# Side-chain replacements in an antibody Fv modelled against a Eurybiavirus KTSC domain-containing protein

The starting design is an antibody Fv that sits across loop, strand and helix residues of a KTSC domain-containing protein from Eurybiavirus. All structures and effects of sequence changes are inferred from computational predictions, not measured.

Target: MAAKKHTFDIGTLSSAIDKISMQGSKVFINFSGNEKTYEYSWKPANRDFLSALEGFVKNPESFSLGRFYNDSLRNGDLIQVSV

Starting design: VH: QVQLVQSGAEVKKPGASVKVSCKASGYTSTSDRISWVRQAPGQGLEWMGVISNSGKTNYAQKLQGRVTMTTDTSTSTAYMELRSLRSDDTAVYYCARRLDSNKHVWGQGTTVTVSS VL: DIQMTQSPSSLSASVGDRVTITCRASEDVNIFLSWYQQKPGKAPKLLIYAADNLQTGVPSRFSGSGSGTDFTLTISSLQPEDFATYYCQQFLDGPTFGQGTKLEIK

The predicted pose of the binder on its target:
């Protein structure tokens, strides 16, 4: 099965996050004011996670992307890939 | 290199509006965000909001409904308009922009005084 | 809103002292906290980005540490030009500043 590629340009709305893109089981994040790209893993079948991001793109005022990212790390929906 | 030059000081009466400009000079950055911060006399810093080059905005909730931020990309100028002014809107208003991961540029500040 | 509480509100210190200023967030802000220096009549200057990232042109005697809710700015050996007001700012969501810490010469 080919994984869908999603790219979100959200830095102008989020104080913490400039860009999120997703490919397969990977999520790539660029934080505000930082050129470095950080890599995470996620489960592509996690419909709630993907649906929340798609909802944010449609209605950026509806919730905080920075808090969503922070919560996702805490609950294990995102796991940072080491070096 | 890049400077942010703001419009001059303003004196306003309660109920009026003020529009502060912030012009980038030097090279035009690929950064797509301009932030606005104010500071009342003798007080700390207060974030007001941010605007992108595409015109999308995110305002501090306390100011929602009274503030409008705009940009004119052809002149590399950002604007902040604050309406229905009160005496507690007296402050220095700053614009700021990140050029890259290690460099942040601030405007010189614009003093707005609201007095009857 | 995420509330930022700085401690102390003011501090007197001598040239050469090691100075520590703390900042506590009302909720977990991860590493999304910056430190600013401001001298009277001047715009703020970014010192530390994202908890511990020292900005270009900022002397190495400045350092930042912390994550989550508790953050620290340290000046290892105070210099005359370091007398200023220092602010922390969270930028996880709806950026907010601490109330400031005024550092004065003893």
């Amino acid at each position: 099965m080919a994984a869908k590629k999603h790219t979100f340009d959200i830095g102008t709305l989020s104080s913490a996050i400039d860009k999120i893109s997703m490919q397969g089981s990977k999520v790539f994040i660029n934080f505000s004011g930082n050129e470095k790209t950080y890599e995470y893993s996620w489960k592509p079948a996690n419909r709630d996670f993907l649906s929340a991001l798609e909802g944010f793109v449609k209605n950026p005022e509806s919730f905080s992307l920075g808090r969503f990212y922070n919560d996702s790390l805490r609950n294990g929906d995102l796991i940072q890939v080491s070096v | 290199q890049v400077q942010l030059v703001q419009s001059g000081a303003e004196v306003k009466k309660p109920g009026a509006s003020v529009k502060v400009s912030c012009k980038a000079s030097g090279y035009t950055s690929t950064s797509d965000r301009i932030s606005w911060v104010r500071q009342a006399p003798g007080q700390g810093l207060e974030w007001m909001g941010v605007i992108s080059n595409s015109g999308k905005t995110n305002y501090a909730q306390k100011l929602q409904g009274r503030v409008t931020m705009t940009t004119d990309t052809s002149t590399s100028t950002a604007y902040m308009e604050l309406r229905s002014l009160r005496s507690d809107d007296t402050a220095v208003y700053y614009c700021a922009r990140r050029l890259d991961s290690n460099k942040h540029v601030w405007g010189q500040g614009t003093t707005v005084t609201v007095s009857s | 809103d995420i509330q930022m509480t700085q401690s102390p509100s003011s501090l007197s210190a001598s040239v050469g002292d090691r100075v520590t200023i703390t900042c506590r967030a009302s909720e977990d802000v991860n590493i999304f906290l910056s430190w600013y220096q401001q001298k009277p009549g001047k715009a703020p200057k970014l010192l530390i980005y994202a908890a511990d990232n020292l900005q270009t042109g900022v002397p190495s005697r400045f350092s930042g540490s912390g994550s989550g809710t508790d953050f620290t700015l340290t000046i290892s050996s105070l210099q005359p030009e370091d007398f200023a007001t220092y602010y922390c700012q969270q930028f996880l969501d709806g950026p907010t500043f601490g109330q400031g810490t005024k550092l004065e010469i003893k």

Numbering is sequential along each chain, and binder residues are labelled heavy or light. Heavy Arg33 forms a salt bridge with target Asp18 and hydrogen-bonds to the backbone of target Gly11 and Ser14. Light Phe91 and Leu92 meet the same loop at target Ser15, while light Phe32 rests against target Ala16, Phe31 and Tyr69. Along the target's helix, light Glu27 and Asp93 pair with Arg67, light Asn30 bonds to Asn70, and light Asp28 pairs with Arg74. Heavy Asp100 lies near the similarly charged target Glu35.

Trial 1. Incorporating light D93R is predicted to reduce affinity sharply. Light Asp93, in CDR-L3, hydrogen-bonds to target Ser64 and forms a salt bridge with target Arg67. With arginine there, the binder has no reliable placement, plausibly because an attractive charge pair becomes a repulsive one. The starting design remains the current lead.

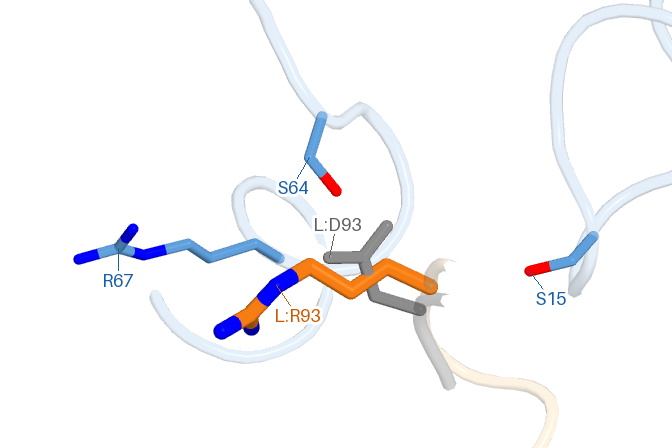
Light D93R is shown with target Ser15, Ser64 and Arg67, the old side chain in gray, the new one in orange and target residues in blue. Only one of the repeated predictions is pictured each time, with dashes for its possible hydrogen bonds; the text goes by what most predictions agree on, which may be fewer bonds.

Trial 2. The expectation is that light F91W strengthens binding. Both residues bond through their CDR-L3 backbone to target Ser15 and Ala16. Phenylalanine lies against those two residues, whereas tryptophan lies against target Ala16 and Ser32, and light Phe32 loses its contact with Ala16. The larger ring may span the two target loops better. This design becomes the current lead.

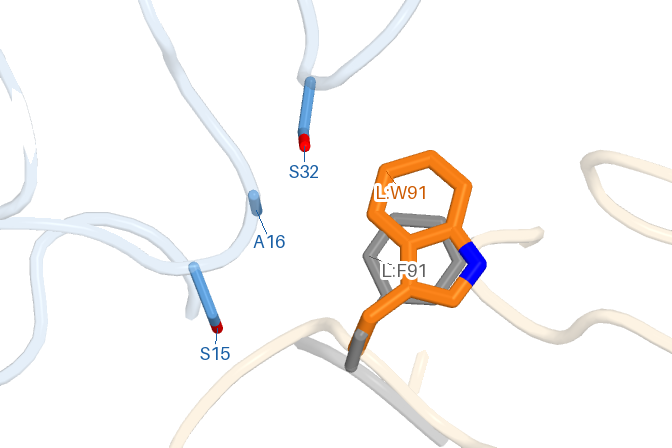
Light F91W is shown with target Ser15, Ala16 and Ser32.

Trial 3. Light D28H with light P95T leaves the predicted hold on the target looser than the current lead's. In CDR-L1, histidine keeps the backbone hydrogen bond to target Asn70 and leans on target Arg74. In CDR-L3, threonine loses proline's contact with target Ser15, although the light Gly94 backbone gains a bond to it. Heavy Asn58 also loses its bond to target Thr12. Removing a rigid proline or an acid near the basic helix could be responsible, but the two are not separated. Neither replacement is kept.

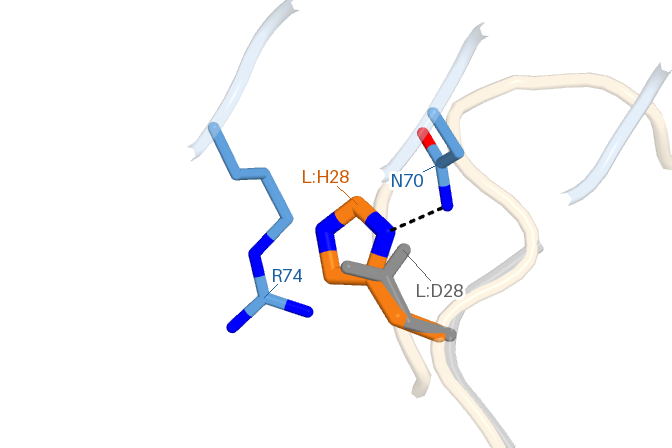
Light D28H is shown with target Asn70 and Arg74.

Trial 4. Judged against the current lead, light Y49L confers diminished predicted binding. This framework tyrosine hydrogen-bonds to the backbone of target Ser32 and touches target Asn34. Leucine touches target Gly33 instead, and heavy Ser101 loses its backbone bond to that glycine. Packing gained at target Thr12 and Ala16 apparently cannot offset the missing hydrogen bonds, and tyrosine stays.

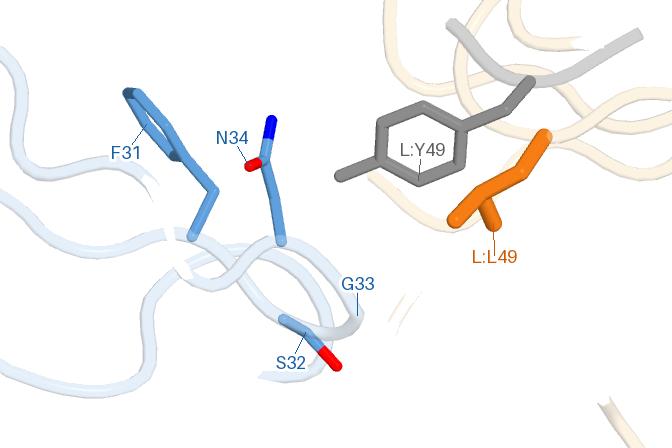
Light Y49L is shown with target Phe31, Ser32, Gly33 and Asn34.

Trial 5. In the model, light G94N appears to be neutral. Glycine and asparagine alike only graze target Ser15 from CDR-L3, so the added side chain seems to find little to do. Nearby, light Leu92 trades its backbone bond to Ser15 for contact with target Asn70. The current lead is unchanged.

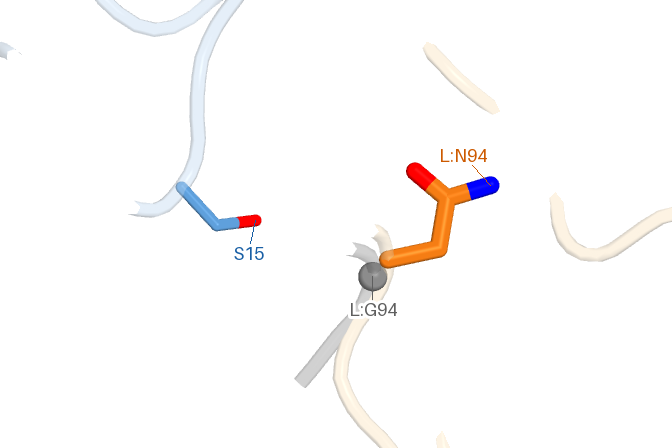
Light G94N is shown with target Ser15.

Trial 6. Heavy R33F with light W91Q is predicted to bind far more loosely than the current lead. Phenylalanine in CDR-H1 cannot reproduce arginine's salt bridge to target Asp18 or its bonds to the target backbone. Glutamine removes the ring lying against target Ala16 and Ser32. No dependable complex emerges, and either loss could be the cause. Both replacements are dropped.

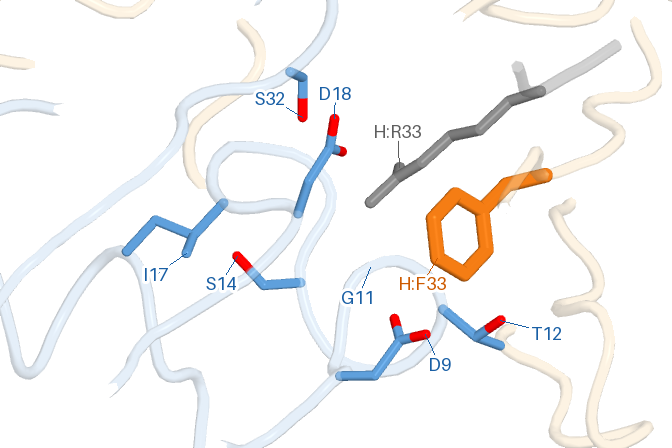
Heavy R33F is shown with nearby target residues, including Gly11, Ser14 and Asp18.

Trial 7. Incorporating light F32L is expected to reduce affinity greatly. Light Phe32, in CDR-L1, sits against target Phe31 and Tyr69, and with leucine the binder's position becomes uncertain. Leucine is hydrophobic but smaller and not flat, which suggests that this aromatic patch needs a matching shape. Phenylalanine stays.

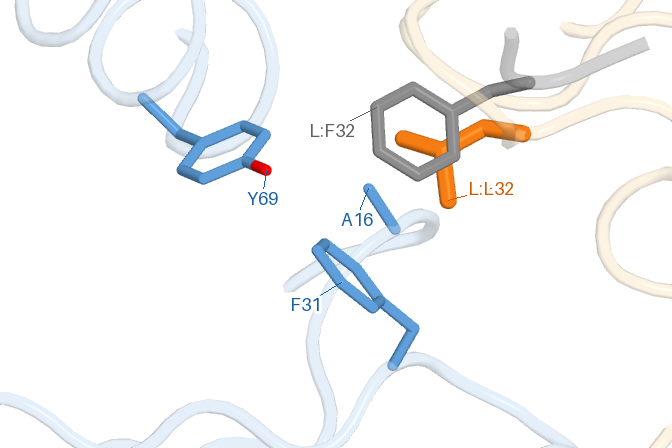
Light F32L is shown with target Ala16, Phe31 and Tyr69.

Trial 8. The prediction is that light N30G with light F32W weakens binding severely. Glycine removes the CDR-L1 amide that touches and hydrogen-bonds to target Asn70, while tryptophan enlarges the ring facing target Phe31 and Tyr69. The model finds no trustworthy arrangement. A lost bond, a more flexible loop or crowding could each contribute, and neither replacement is kept.

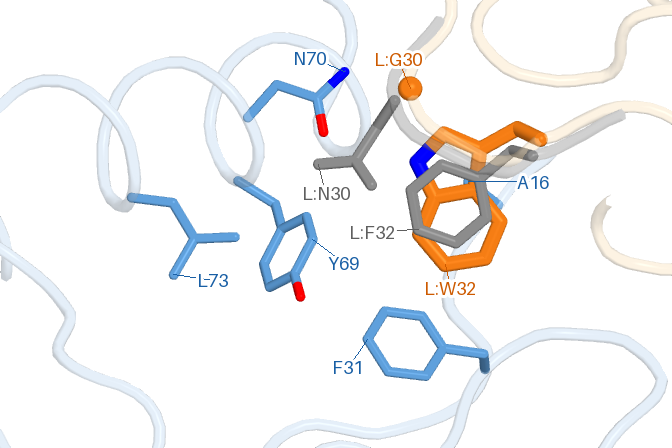
Light N30G and F32W are shown with target Ala16, Phe31, Tyr69, Asn70 and Leu73.

Trial 9. Heavy R33N with light N30V leaves the computed hold far looser. Asparagine lacks the charge and reach with which heavy Arg33 engages target Asp18, and the valine side chain cannot hydrogen-bond to target Asn70. With polar groups altered at two separate sites and no reliable placement, the cost cannot be apportioned. The current lead stands.

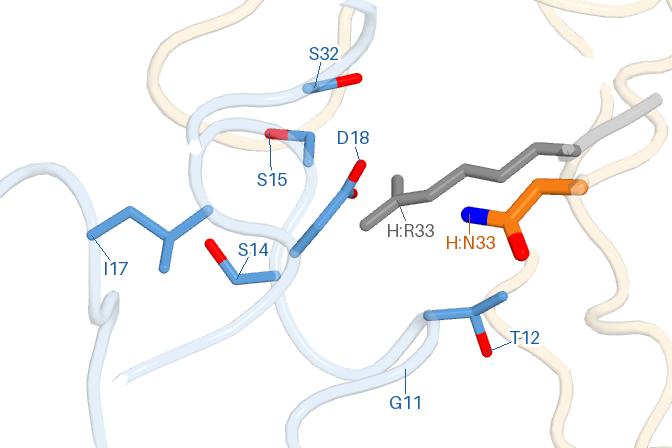
Heavy R33N is shown with nearby target residues, including Gly11, Ser14 and Asp18.

Trial 10. Compared with the current lead, light F32W alone confers greatly diminished predicted binding. The phenylalanine contacts with target Phe31 and Tyr69 give way to an uncertain complex, possibly because the larger ring does not fit. This replacement is enough to produce a loss like that in trial 8, leaving the effect of light N30G unknown. It is discarded.

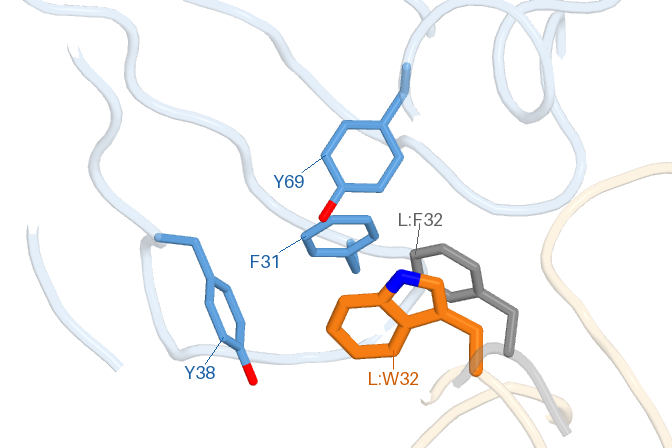
Light F32W is shown with target Phe31, Tyr38 and Tyr69.

Trial 11. As modelled, light N30H with light W91F appears to compromise binding severely. Histidine replaces the amide bonded to target Asn70, phenylalanine replaces the ring reaching target Ser32, and the binder no longer settles convincingly. Because the starting design accommodates light Phe91, the bulkier histidine is a reasonable suspect, but it is not tested alone. Neither replacement is carried forward.

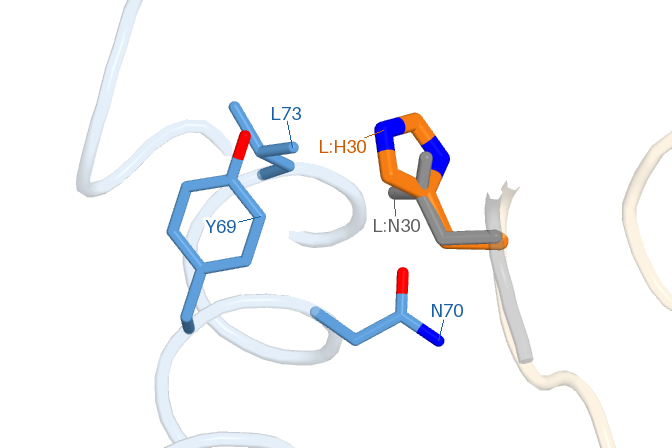
Light N30H is shown with target Tyr69, Asn70 and Leu73.

Trial 12. Light F32N is computed to bind far more loosely than the current lead. A small polar amide replaces the ring against target Phe31 and Tyr69, and no reliable complex results. Alongside the leucine and tryptophan results, this suggests that the site needs both the size and the aromatic face of phenylalanine, which stays.

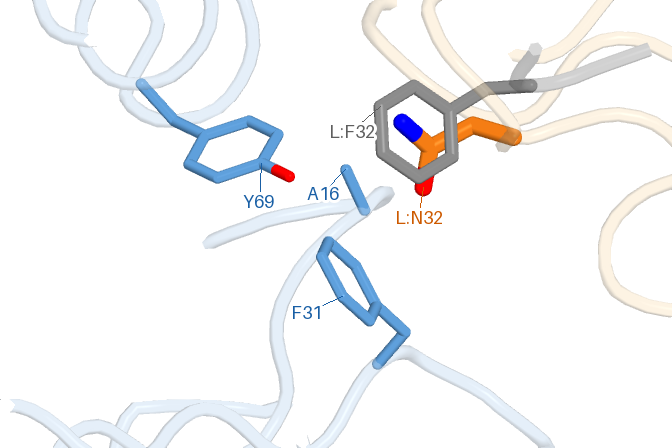
Light F32N is shown with target Ala16, Phe31 and Tyr69.

Trial 13. Incorporating light D93W is predicted to cut affinity sharply. In the current lead, light Asp93 bonds to target Ser15 through its backbone, hydrogen-bonds to target Ser64 and pairs with target Arg67. Tryptophan leaves the placement unresolved, probably because it removes the charge and adds bulk at a polar site. It is not kept.

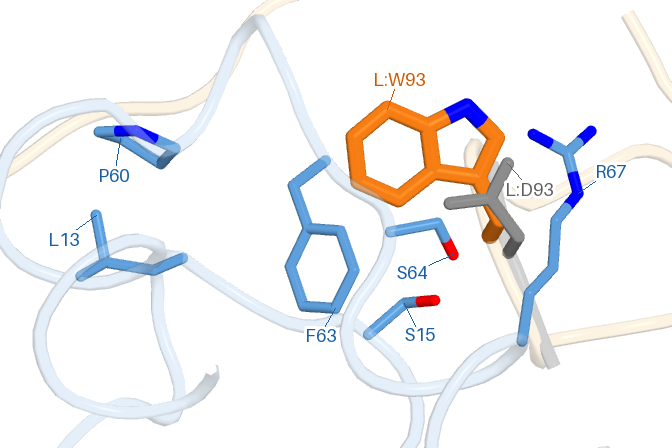
Light D93W is shown with nearby target residues, including Ser15, Ser64 and Arg67.

Trial 14. The expectation is that light D93Y weakens binding greatly. Tyrosine can form hydrogen bonds but cannot replace the salt bridge to target Arg67, and the complex is again poorly defined. Arginine, tryptophan and tyrosine are all larger than aspartate and none is acidic, so charge, size or both may matter. Aspartate stays.

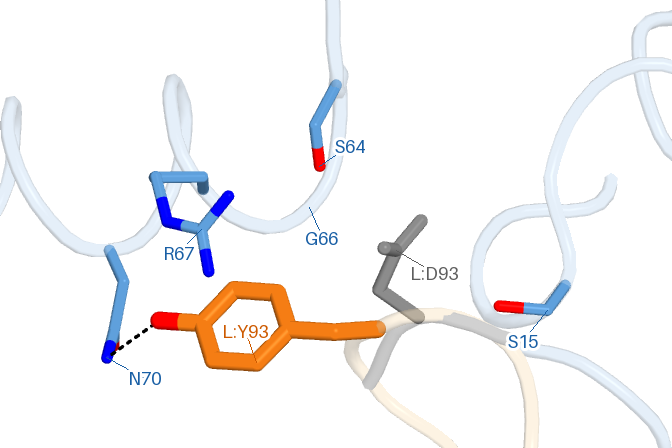
Light D93Y is shown with target Ser15, Ser64, Gly66, Arg67 and Asn70.

Trial 15. Heavy R33K leaves the predicted hold on the target tighter. Lysine keeps the salt bridge to target Asp18 and the bond to the backbone of target Gly11, gives up the bond to target Ser14, and lies against target Thr12. Elsewhere, light Tyr49 gains contact with target Gly33, while heavy Ser101 loses its contacts with target Gly33 and Asn34. A slimmer side chain may fit this loop better while preserving the positive charge absent in trials 6 and 9. This design, which also carries light F91W, becomes the current lead.

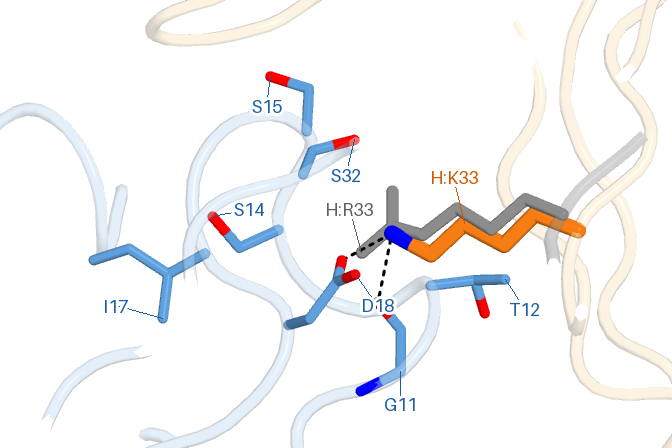
Heavy R33K is shown with nearby target residues, including Gly11, Thr12, Ser14 and Asp18.

Trial 16. Judged against the current lead, light L92M confers diminished modelled binding. Methionine keeps the CDR-L3 backbone bond to target Ser15 and the packing against target Gly66 and Arg67, but loses leucine's contact with target Asn70. Light Asp28 gains a bond to Asn70 and light Phe32 regains target Ala16, while light Tyr49 loses target Gly33. These mixed changes do not clearly explain the result, although branched leucine may suit the helix surface better. Leucine stays.

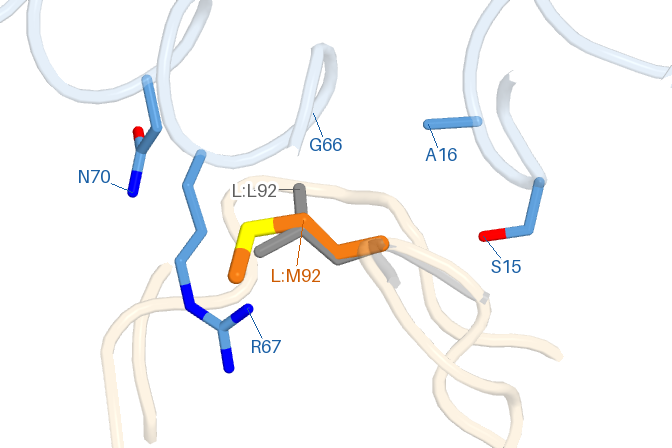
Light L92M is shown with target Ser15, Ala16, Gly66, Arg67 and Asn70.

Trial 17. In the prediction, heavy D100A with light I31N appears to boost binding. Heavy Asp100, in CDR-H3, only brushes target Gly33 and Glu35, and alanine brushes Glu35 alone. Light position 31, in CDR-L1, makes no lasting target contact before or after, although neighbouring light Phe32 regains target Ala16. Relief of repulsion from Glu35 is plausible, as is a subtle adjustment of CDR-L1, so neither replacement can be credited alone. Both enter the current lead.

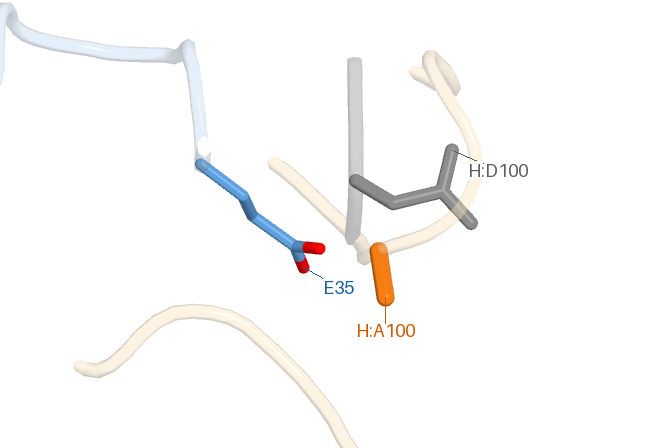
Heavy D100A is shown with target Glu35.

Trial 18. Light D28N is about indistinguishable from the current lead in predicted binding. Asparagine keeps the backbone bond to target Asn70 but loses the salt bridge to target Arg74, and heavy Lys56 loses a backbone bond to target Thr12. This salt bridge seems to add little, as is common for charge pairs exposed to water. The replacement is not adopted.

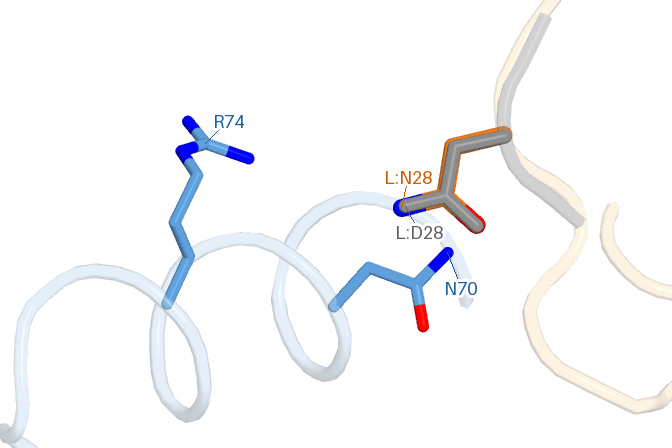
Light D28N is shown with target Asn70 and Arg74.

The best design overall is that of trial 17, carrying heavy R33K and D100A with light I31N and F91W. It is predicted to bind far better than the starting design, and its interface is modelled with confidence.

Final design: VH: QVQLVQSGAEVKKPGASVKVSCKASGYTSTSDKISWVRQAPGQGLEWMGVISNSGKTNYAQKLQGRVTMTTDTSTSTAYMELRSLRSDDTAVYYCARRLASNKHVWGQGTTVTVSS VL: DIQMTQSPSSLSASVGDRVTITCRASEDVNNFLSWYQQKPGKAPKLLIYAADNLQTGVPSRFSGSGSGTDFTLTISSLQPEDFATYYCQQWLDGPTFGQGTKLEIK

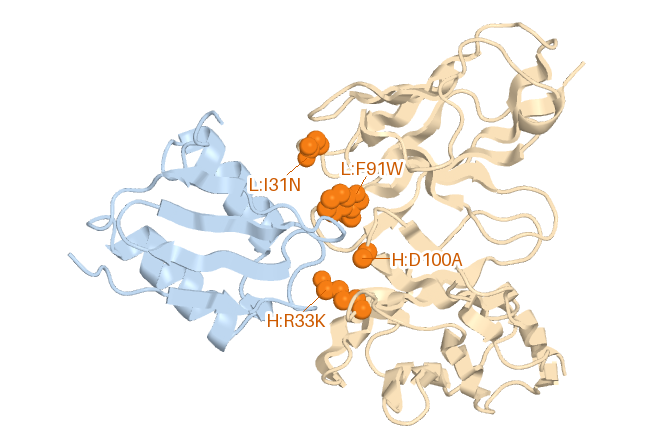
The whole final complex is shown with the target in pale blue, the binder in pale orange and side chains that differ from the start as orange spheres.

The predictions favor a binder with a small acid at light 93, facing target Ser64 and Arg67, and phenylalanine at light 32, against target Phe31 and Tyr69. At heavy 33 they favor a positive charge for target Asp18, with lysine ahead of arginine. Tryptophan at light 91, leucine at light 92 and tyrosine at light 49 add packing and hydrogen bonds around target Ser15, Ala16 and Ser32 and along the helix. Asparagine at light 30 seems worth keeping for target Asn70, though it is only replaced in combination. Likewise, alanine at heavy 100 and asparagine at light 31 are favored only as a pair. Light 28 and 94 each tolerate asparagine without gain. The changes to avoid are bulky or positive residues at light 93, smaller or larger ones at light 32, and probably any loss of charge at heavy 33.